Q: The target is the bacterial nucleoid-associated protein HOK22_03495: MGLFGQAKDLYKLQKQAKKIKEELKNLHIEADSNGVTITINGEQEVLGVKISDEAMTQGKEELQKNLVAAFNKAIKKAQEVAAERMRGMMGDMGMDLPGLAGGGDQPKA

The starting minibinder is: GDESEEEEEEELIEMADEFIEFQEEAAEKAAERLIKEVPEQVTDPDLKDALKDAIRKAVREVLKQFKRRQARIRRQMKKRERERRRRQ

A model of the two together, with the target as the first chain:
Amino acid sequence: MGLFGQAKDLYKLQKQAKKIKEELKNLHIEADSNGVTITINGEQEVLGVKISDEAMTQGKEELQKNLVAAFNKAIKKAQEVAAERMRGMMGDMGMDLPGLAGGGDQPKA
Amino acid sequence: GDESEEEEEEELIEMADEFIEFQEEAAEKAAERLIKEVPEQVTDPDLKDALKDAIRKAVREVLKQFKRRQARIRRQMKKRERERRRRQ
């Protein structure tokens, strides 16, 4: 029996997606690059930025690199967690969309 | 596949596409939040502008990856639709 014949299950899937978003909001993710630390939640809401004295003295170009690196790490971690949760939920419905993960498939050991 | 399987697959793809779009909006808001908060820790206005520009550039690269993912999903849908029409 296909998913269309289970319209209540699709409604529940959308409700589960909302619950996943709520869980992600409470998940704190920290990423650091040479003294620049960015804390975000699973919904990519920035909760804080810390720049160490050492990072501040490295010069403009190094601080730019470290801020970008910390931002990219934080965003990627949050996106991977969110996409993994969404893929798992959609996988239960028989659908696999590797494009959700943003980085493509990674080999499994 | 019959018509009900096509509708279910399309709805799931649409949900995935909306989820990716939501993540794009969240990444943009994260960059905007950083652009507000980083200047409070930096007093040099040239450094402030450089850091803001770096964040904007980084988020644009992230958004490009999402748009490539969306385009890939949409191409998969279009390919399946063409194959169904050829079988008529």

A: All structures and binding outcomes here are computed predictions, not laboratory measurements.

Q: The first design changes the binder's arginine 33 to methionine, in helix 1, and valine 42 to tyrosine, in the loop. Arg33 rests on target Val46, and Val42 on target Met56. Does this improve or worsen predicted binding?

A: It worsens it greatly, leaving no reliable pose. Tyrosine may be too bulky for the loop, but either substitution could be responsible. The starting sequence remains the template, the best design so far and the base for the next.

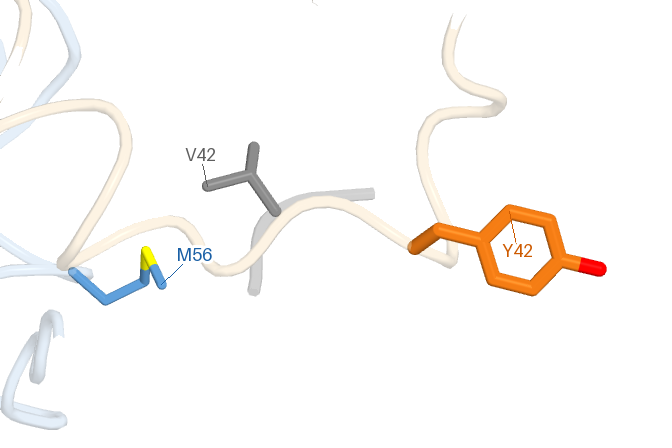
Valine 42 to tyrosine near target Met56, overlaid on the earlier pose, with the old side chain gray, the new one orange and target residues blue. Throughout, dashed lines are the polar contacts of just the one model drawn; the discussion ignores those that don't recur across predictions.

Q: In helix 1, Gln23 grazes target Gln44, Gln79 and their surroundings, while Ala26 sits against target Gln44. Does changing glutamine 23 to threonine and alanine 26 to glutamate enhance predicted affinity?

A: No, it is greatly diminished, and the complex cannot be modelled with confidence. Threonine's shorter reach or a new charge near target Glu43 could be the cause.

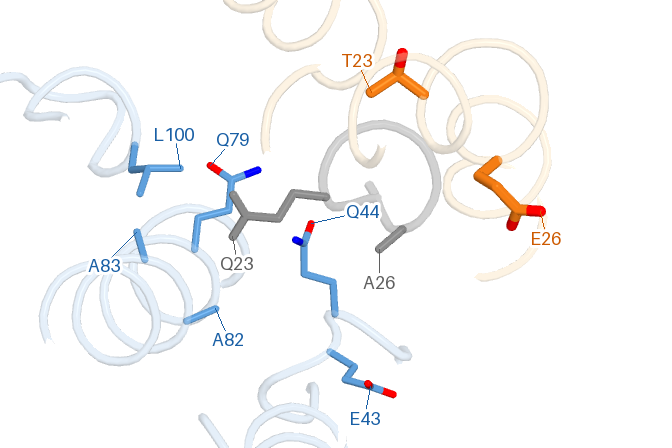
Glutamine 23 to threonine and alanine 26 to glutamate, overlaid on the earlier pose, near target Glu43, Gln44 and Gln79.

Q: What happens with glutamate 24 to lysine in helix 1 and glutamine 65 to glutamate in helix 2? Neither original residue keeps a steady hold on the target.

A: Predicted binding goes up sharply, and this becomes the template. The new residues make no steady contact either, so contacts do not explain the gain. The altered charges might stabilise the binder's own helices.

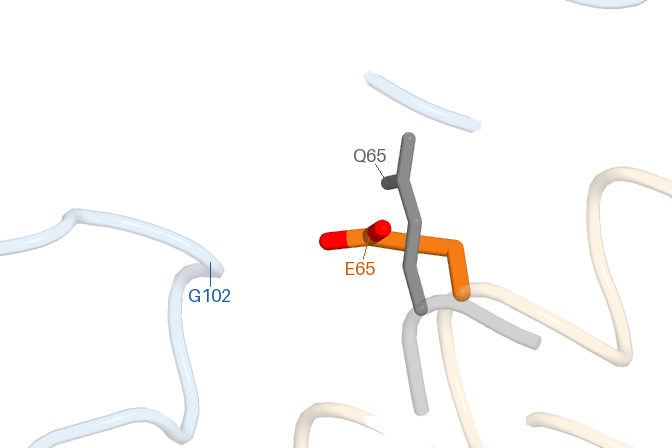
Glutamine 65 to glutamate, with target Gly102.

Q: Characterise phenylalanine 19 to methionine with glutamate 37 to aspartate, both in helix 1. Phe19 lies against target Ala82, Ala83, Met86 and Leu100; Glu37 skims target Gly48 and Val49.

A: Predicted binding is about unchanged, so the template stays. Met19 only brushes target Ala82 and Met86, and Asp37 brushes target Val49. The aromatic ring fills this hydrophobic patch more fully, yet appears dispensable in this pairing.

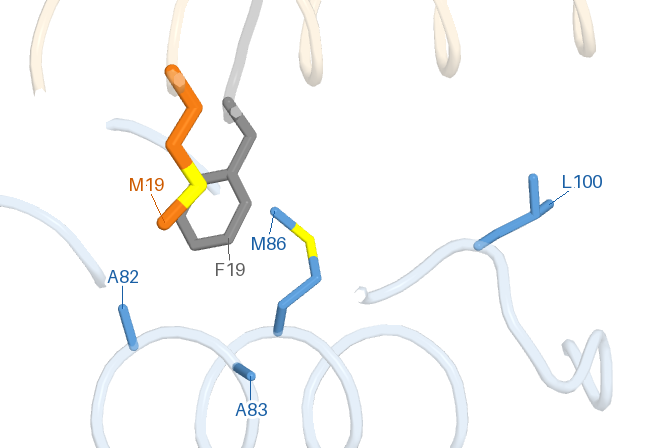
Phenylalanine 19 to methionine, with target Ala82, Ala83, Met86 and Leu100.

Q: Is glutamine 23 to asparagine, on its own, enhancing, neutral or detrimental? The template's Gln23 lightly touches target Gln44, Gln79 and Leu100.

A: Strongly detrimental, by prediction. Asn23 hydrogen-bonds to target Gln44, but binder Val59 loses target Phe71 and binder Arg69 loses target Gly102. The shorter side chain may reach its partner only at the expense of packing elsewhere.

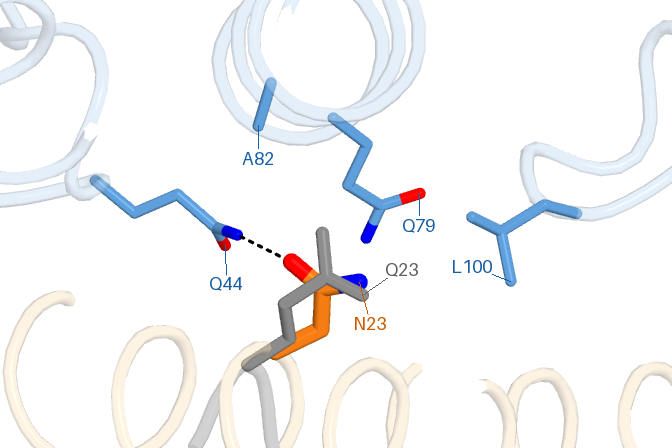
Glutamine 23 to asparagine, with target Gln44, Gln79, Ala82 and Leu100.

Q: Ser4, at the start of helix 1, has no lasting target contact. Does serine 4 to lysine help or hurt?

A: Neither; it is predicted to be neutral and is not kept. Lys4 grazes target Gly2. Binder Glu8 and Met15 gain packing on the target's N-terminus, while binder Arg69 loses a hydrogen bond to target Gln79, so the changes may cancel.

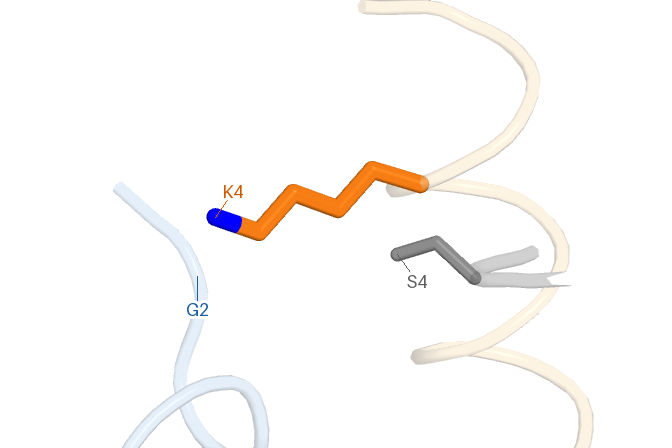
Serine 4 to lysine near target Gly2, with the old binder overlaid on the new pose.

Q: In helix 2, Ala50 nestles against target Lys60 and Gln64, with a backbone hydrogen bond to the latter, and Ala58 meets target Val68 and Phe71. Is affinity enhanced by alanine 50 to glutamine with alanine 58 to phenylalanine?

A: No, predicted affinity is much diminished, and no dependable pose emerges. Both alanines face a target helix at close range, so either larger side chain could push the helices apart.

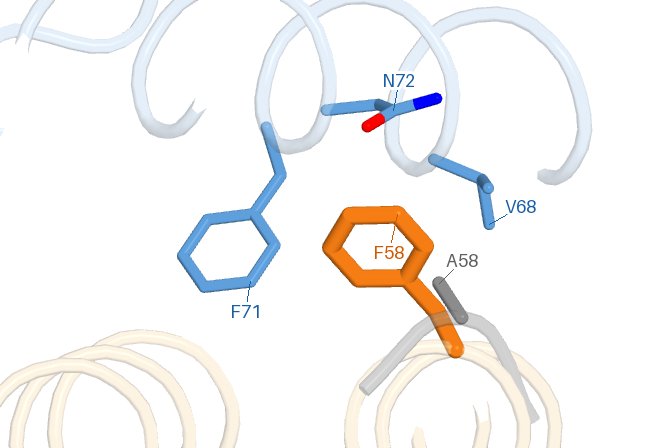
Alanine 58 to phenylalanine, with target Val68, Phe71 and Asn72.

Q: What happens with alanine 58 to glycine alone, removing the methyl group that meets target Val68 and Phe71?

A: Predicted binding drops steeply. Gly58 only skims target Val68 and Asn72. Binder Ala30 gains target Phe71, but binder Val38 loses target Val49. Alanine probably suits this spot because it fills a small hydrophobic space and supports the helix better than glycine.

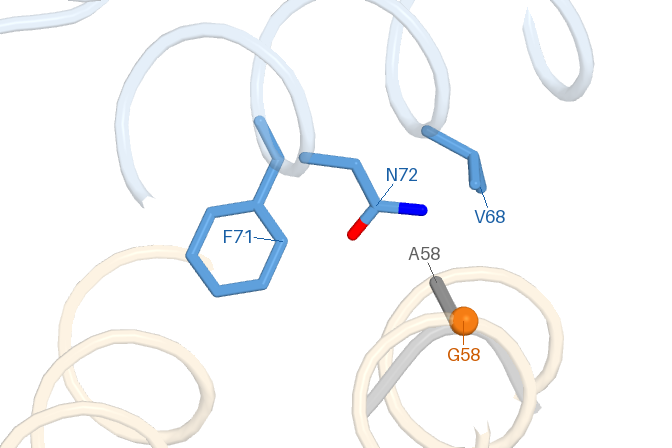
Alanine 58 to glycine, with target Val68, Phe71 and Asn72.

Q: Characterise alanine 50 to arginine with arginine 69 to leucine, both in helix 2. Ala50 contacts target Lys60 and Gln64; Arg69 hydrogen-bonds to target Gln79 and rests on target Gly102.

A: Predicted binding is severely impaired. Arg50 still touches target Lys60 and hydrogen-bonds to target Gln64, but the backbone bond is gone. Leu69 settles on target Leu100, and binder Asp44 gains a salt bridge to target Lys60. Crowding at 50 or lost polarity at 69 may outweigh these additions.

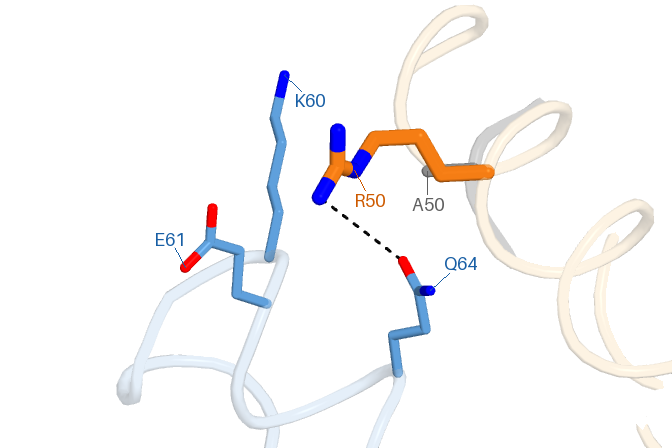
Alanine 50 to arginine, with target Lys60, Glu61 and Gln64.

Q: How would you classify alanine 27 to glutamate with leucine 47 to methionine? Ala27, in helix 1, grazes target Gln44, Phe71 and Ile75; Leu47, in helix 2, leans on target Lys60 and Leu63.

A: As highly detrimental in the prediction, with no trustworthy pose. Burying a carboxylate beside target Phe71 and Ile75 would plausibly be costly, though the methionine may contribute.

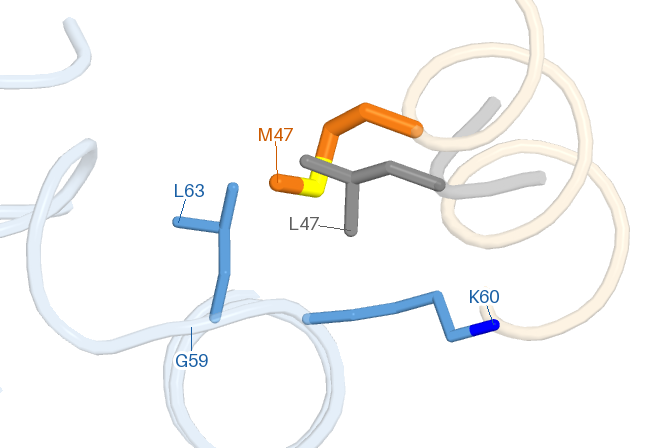
Leucine 47 to methionine, with target Gly59, Lys60 and Leu63.

Q: Glu8, early in helix 1, brushes target Phe4, Gln6 and Leu10. Does glutamate 8 to alanine improve or worsen binding?

A: Neither; the prediction looks neutral, and the template stands. Ala8 packs against target Phe4 and binder Glu5 against target Leu3, while binder Phe19 loses target Ala83. This end of the binder seems to have little influence.

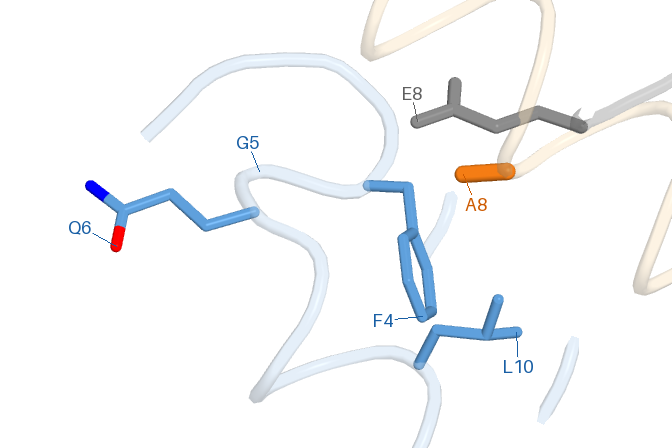
Glutamate 8 to alanine, with target Phe4, Gln6 and Leu10.

Q: In helix 1, Met15 rests on target Leu13, and Ala30 lightly touches target Gln44, Val46, Phe71 and Ile75. Does methionine 15 to arginine with alanine 30 to glycine enhance affinity?

A: No, it is predicted to be far weaker. Arg15 lies against target Gln14 instead, and Gly30 retains only a slight touch on target Val46. Both substitutions give up hydrophobic contact, and glycine may also loosen the helix.

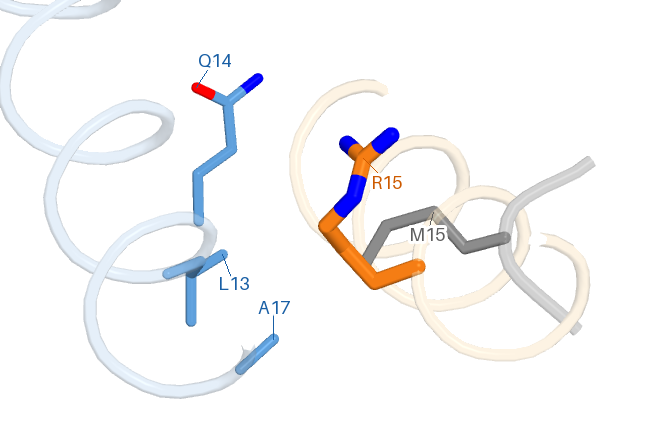
Methionine 15 to arginine, with target Leu13, Gln14 and Ala17.

Q: What happens with alanine 27 to valine and glutamine 76 to isoleucine? Ala27 borders target Gln44, Phe71 and Ile75; Gln76, in helix 2, skims target Pro98 and Asp105.

A: Predicted binding goes down markedly. Val27 grazes the same residues and Ile76 only target Pro98, while binder Phe19 loses target Ala83 and binder Ala26 loses target Gln44. Both new side chains are beta-branched, which helices tend to disfavour, and neither adds firm packing.

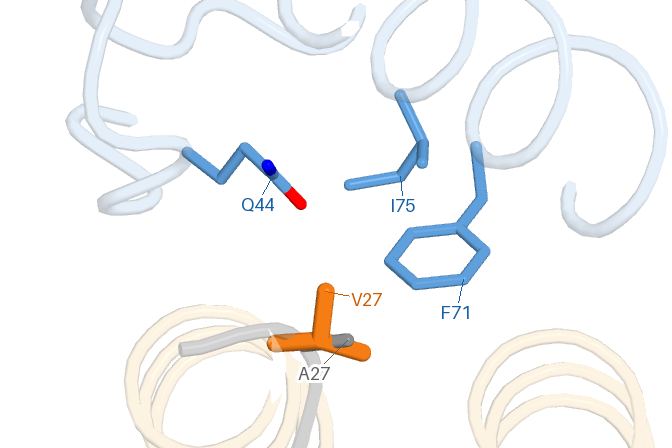
Alanine 27 to valine, with target Gln44, Phe71 and Ile75.

Q: Characterise glutamate 37 to leucine with arginine 69 to glutamine. Glu37 skims the target strand at Gly48 and Val49; Arg69 contacts target Gln79 and Gly102.

A: Predicted binding is improved, making this the template. Leu37 packs against target Gly48, and Gln69 lightly touches target Gln79 and the Gly99 to Ala101 loop. Binder Leu12 gains target Leu97, binder Gln41 packs on target Ile51, and binder Arg33 forms a salt bridge with target Glu45, though binder Val38 loses packing. Leucine may cover the strand better than a charged residue, but neither substitution can be credited separately.

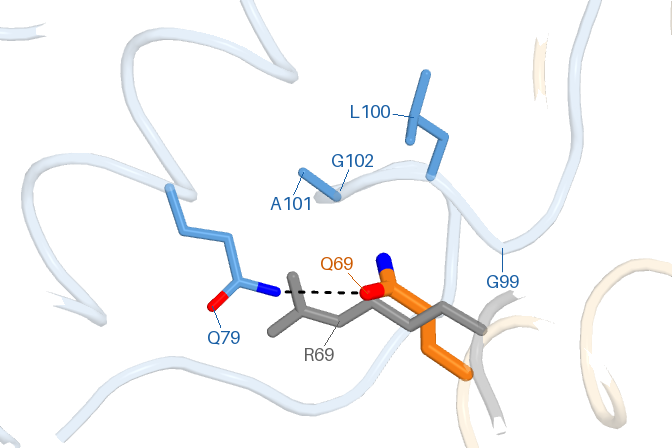
Arginine 69 to glutamine, with target Gln79 and Gly99 to Gly102.

Q: Phe66, in helix 2, lies against target Gln79. Is phenylalanine 66 to methionine enhancing, neutral or detrimental?

A: Enhancing, by prediction, and it is carried into the template. Met66 keeps that contact. Binder Gln23 gains a backbone hydrogen bond with target Gln44 as binder Ala27 loses one, binder Ala31 reaches target Phe71, and the Arg33 salt bridge disappears. A slimmer, flexible side chain may let the helices settle more comfortably.

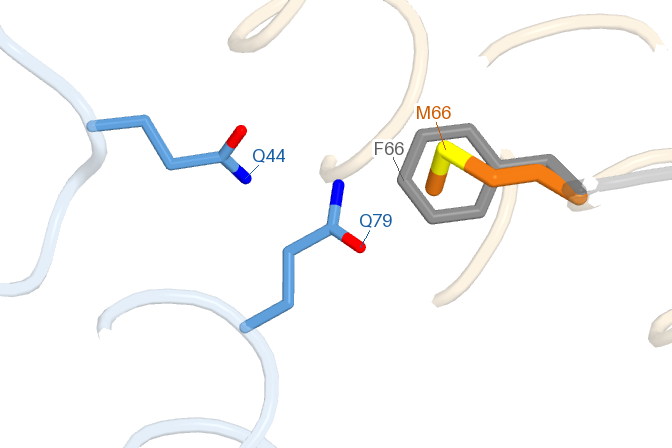
Phenylalanine 66 to methionine, with target Gln44 and Gln79.

Q: In helix 1, Leu12 contacts target Met95 and Leu97, and Ala26 contacts target Gln44. Does leucine 12 to glutamate with alanine 26 to leucine help or hurt?

A: Neither; predicted binding is similar, and the pair is not adopted. Glu12 keeps only target Met95, while Leu26 stays on target Gln44. Binder Met15 also reaches target Met95, and binder Ala27 and Ala30 engage target Gln44, perhaps offsetting the loss. Position 26 apparently has room for a larger uncharged residue.

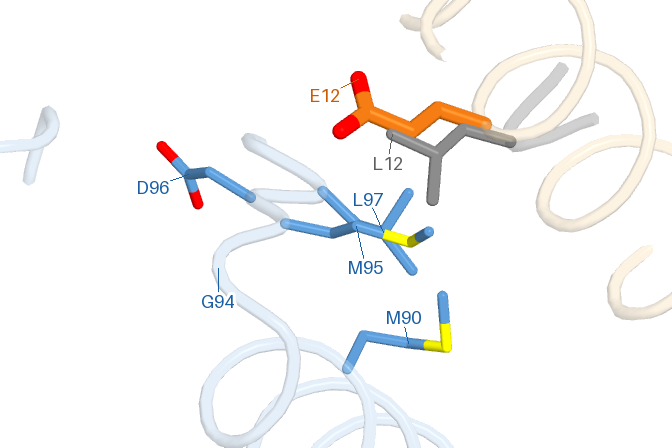
Leucine 12 to glutamate, with target Met90, Met95 and Leu97.

Q: Phe22, in helix 1, grazes target Lys21; Ile73, in helix 2, rests on target Gly99 and Leu100. Does phenylalanine 22 to tyrosine with isoleucine 73 to valine enhance affinity?

A: No, predicted affinity is comparable, so the template holds. Tyr22 packs against target Glu43 and hydrogen-bonds to it. The shorter Val73 loses target Leu100, and binder Arg80 loses its bond to the backbone of target Asp96. Gain and loss may balance.

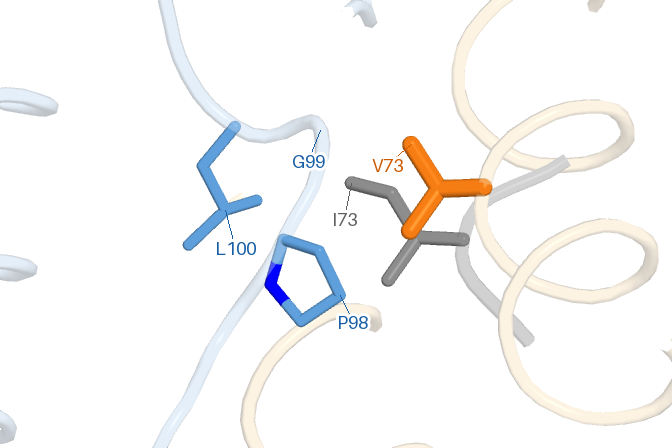
Isoleucine 73 to valine, with target Pro98, Gly99 and Leu100.

Q: What happens with leucine 37 to tyrosine and glutamine 41 to leucine, late in helix 1? Leu37 covers target Gly48; Gln41 lies on target Val49 and Ile51 and hydrogen-bonds to the Ile51 backbone.

A: Predicted binding goes down. Tyr37 moves onto target Val46 and Val49, and Leu41 keeps the packing but cannot make the hydrogen bond. Binder Gln23 loses a bond to target Gln44, and binder Ala31 loses target Phe71. The strand's backbone probably prefers a polar partner, although tyrosine's bulk may also matter.

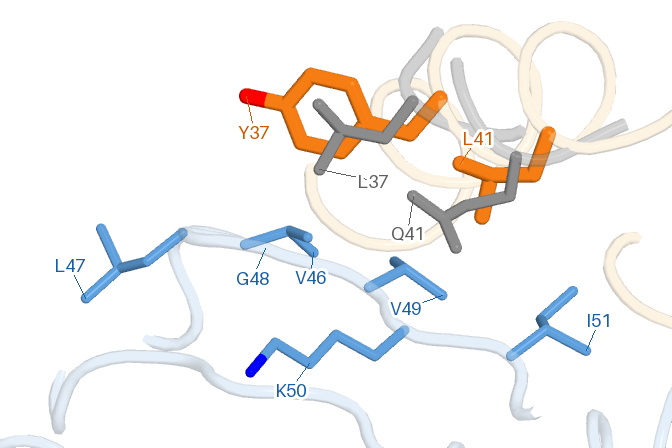
Leucine 37 to tyrosine and glutamine 41 to leucine, along target Val46 to Ile51.

Q: Characterise isoleucine 55 to tyrosine with isoleucine 73 to phenylalanine, both in helix 2. Ile55 meets target Leu67; Ile73 meets target Gly99 and Leu100.

A: Predicted binding is heavily impaired, and the binder shifts position. Tyr55 lands on target Phe71 and Ile75, and Phe73 on target Met95. Despite some new packing, binder Gln41 loses target Val49 and its bond to target Ile51. One or both rings are probably too large for the original fit.

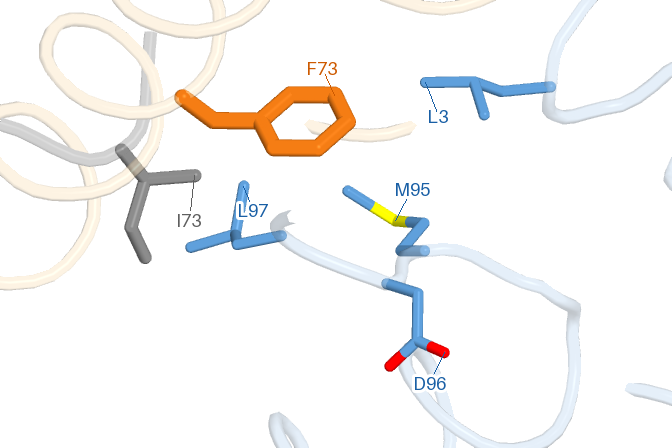
Isoleucine 73 to phenylalanine near target Met95, Asp96 and Leu97, with the old binder overlaid on the new pose.

Q: Which design is best overall?

A: The one combining glutamate 24 to lysine, glutamate 37 to leucine, glutamine 65 to glutamate, phenylalanine 66 to methionine and arginine 69 to glutamine. It has a confidently modelled interface and is predicted to bind far better than the start: GDESEEEEEEELIEMADEFIEFQKEAAEKAAERLIKLVPEQVTDPDLKDALKDAIRKAVREVLKEMKRQQARIRRQMKKRERERRRRQ

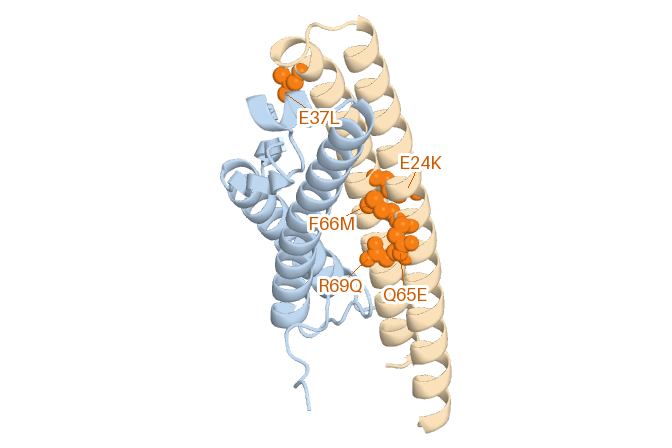
The final complex, with the target pale blue, the binder pale orange and side chains that differ from the start as orange spheres.

Q: What does this target want from a binder?

A: The predictions favor a hydrophobic core, with binder Leu34, Leu47, Leu51, Ile55 and Val59 covering target Ile38, Val49, Leu63, Leu67 and Phe71. Binder Phe19 and Ile73 extend it toward target Met86 and Leu100, with some tolerance for smaller side chains. Where the chains approach closely, alanine is favored, most clearly at binder position 58 and, judging from paired substitutions, at 27, 30 and 50.

Around that core, they favor glutamine at binder positions 23 and 41, bonding to target Gln44 and the Ile51 backbone, and flexible methionine at 66 against target Gln79. Leu37 with Gln69, and Lys24 with Glu65, are supported only as pairs.

They argue against shortening Gln23 or placing glycine at 58 and, less certainly, against large rings in tight spots and new charges facing hydrophobic surface. An added hydrogen bond or salt bridge does little for predicted binding if the surrounding fit suffers.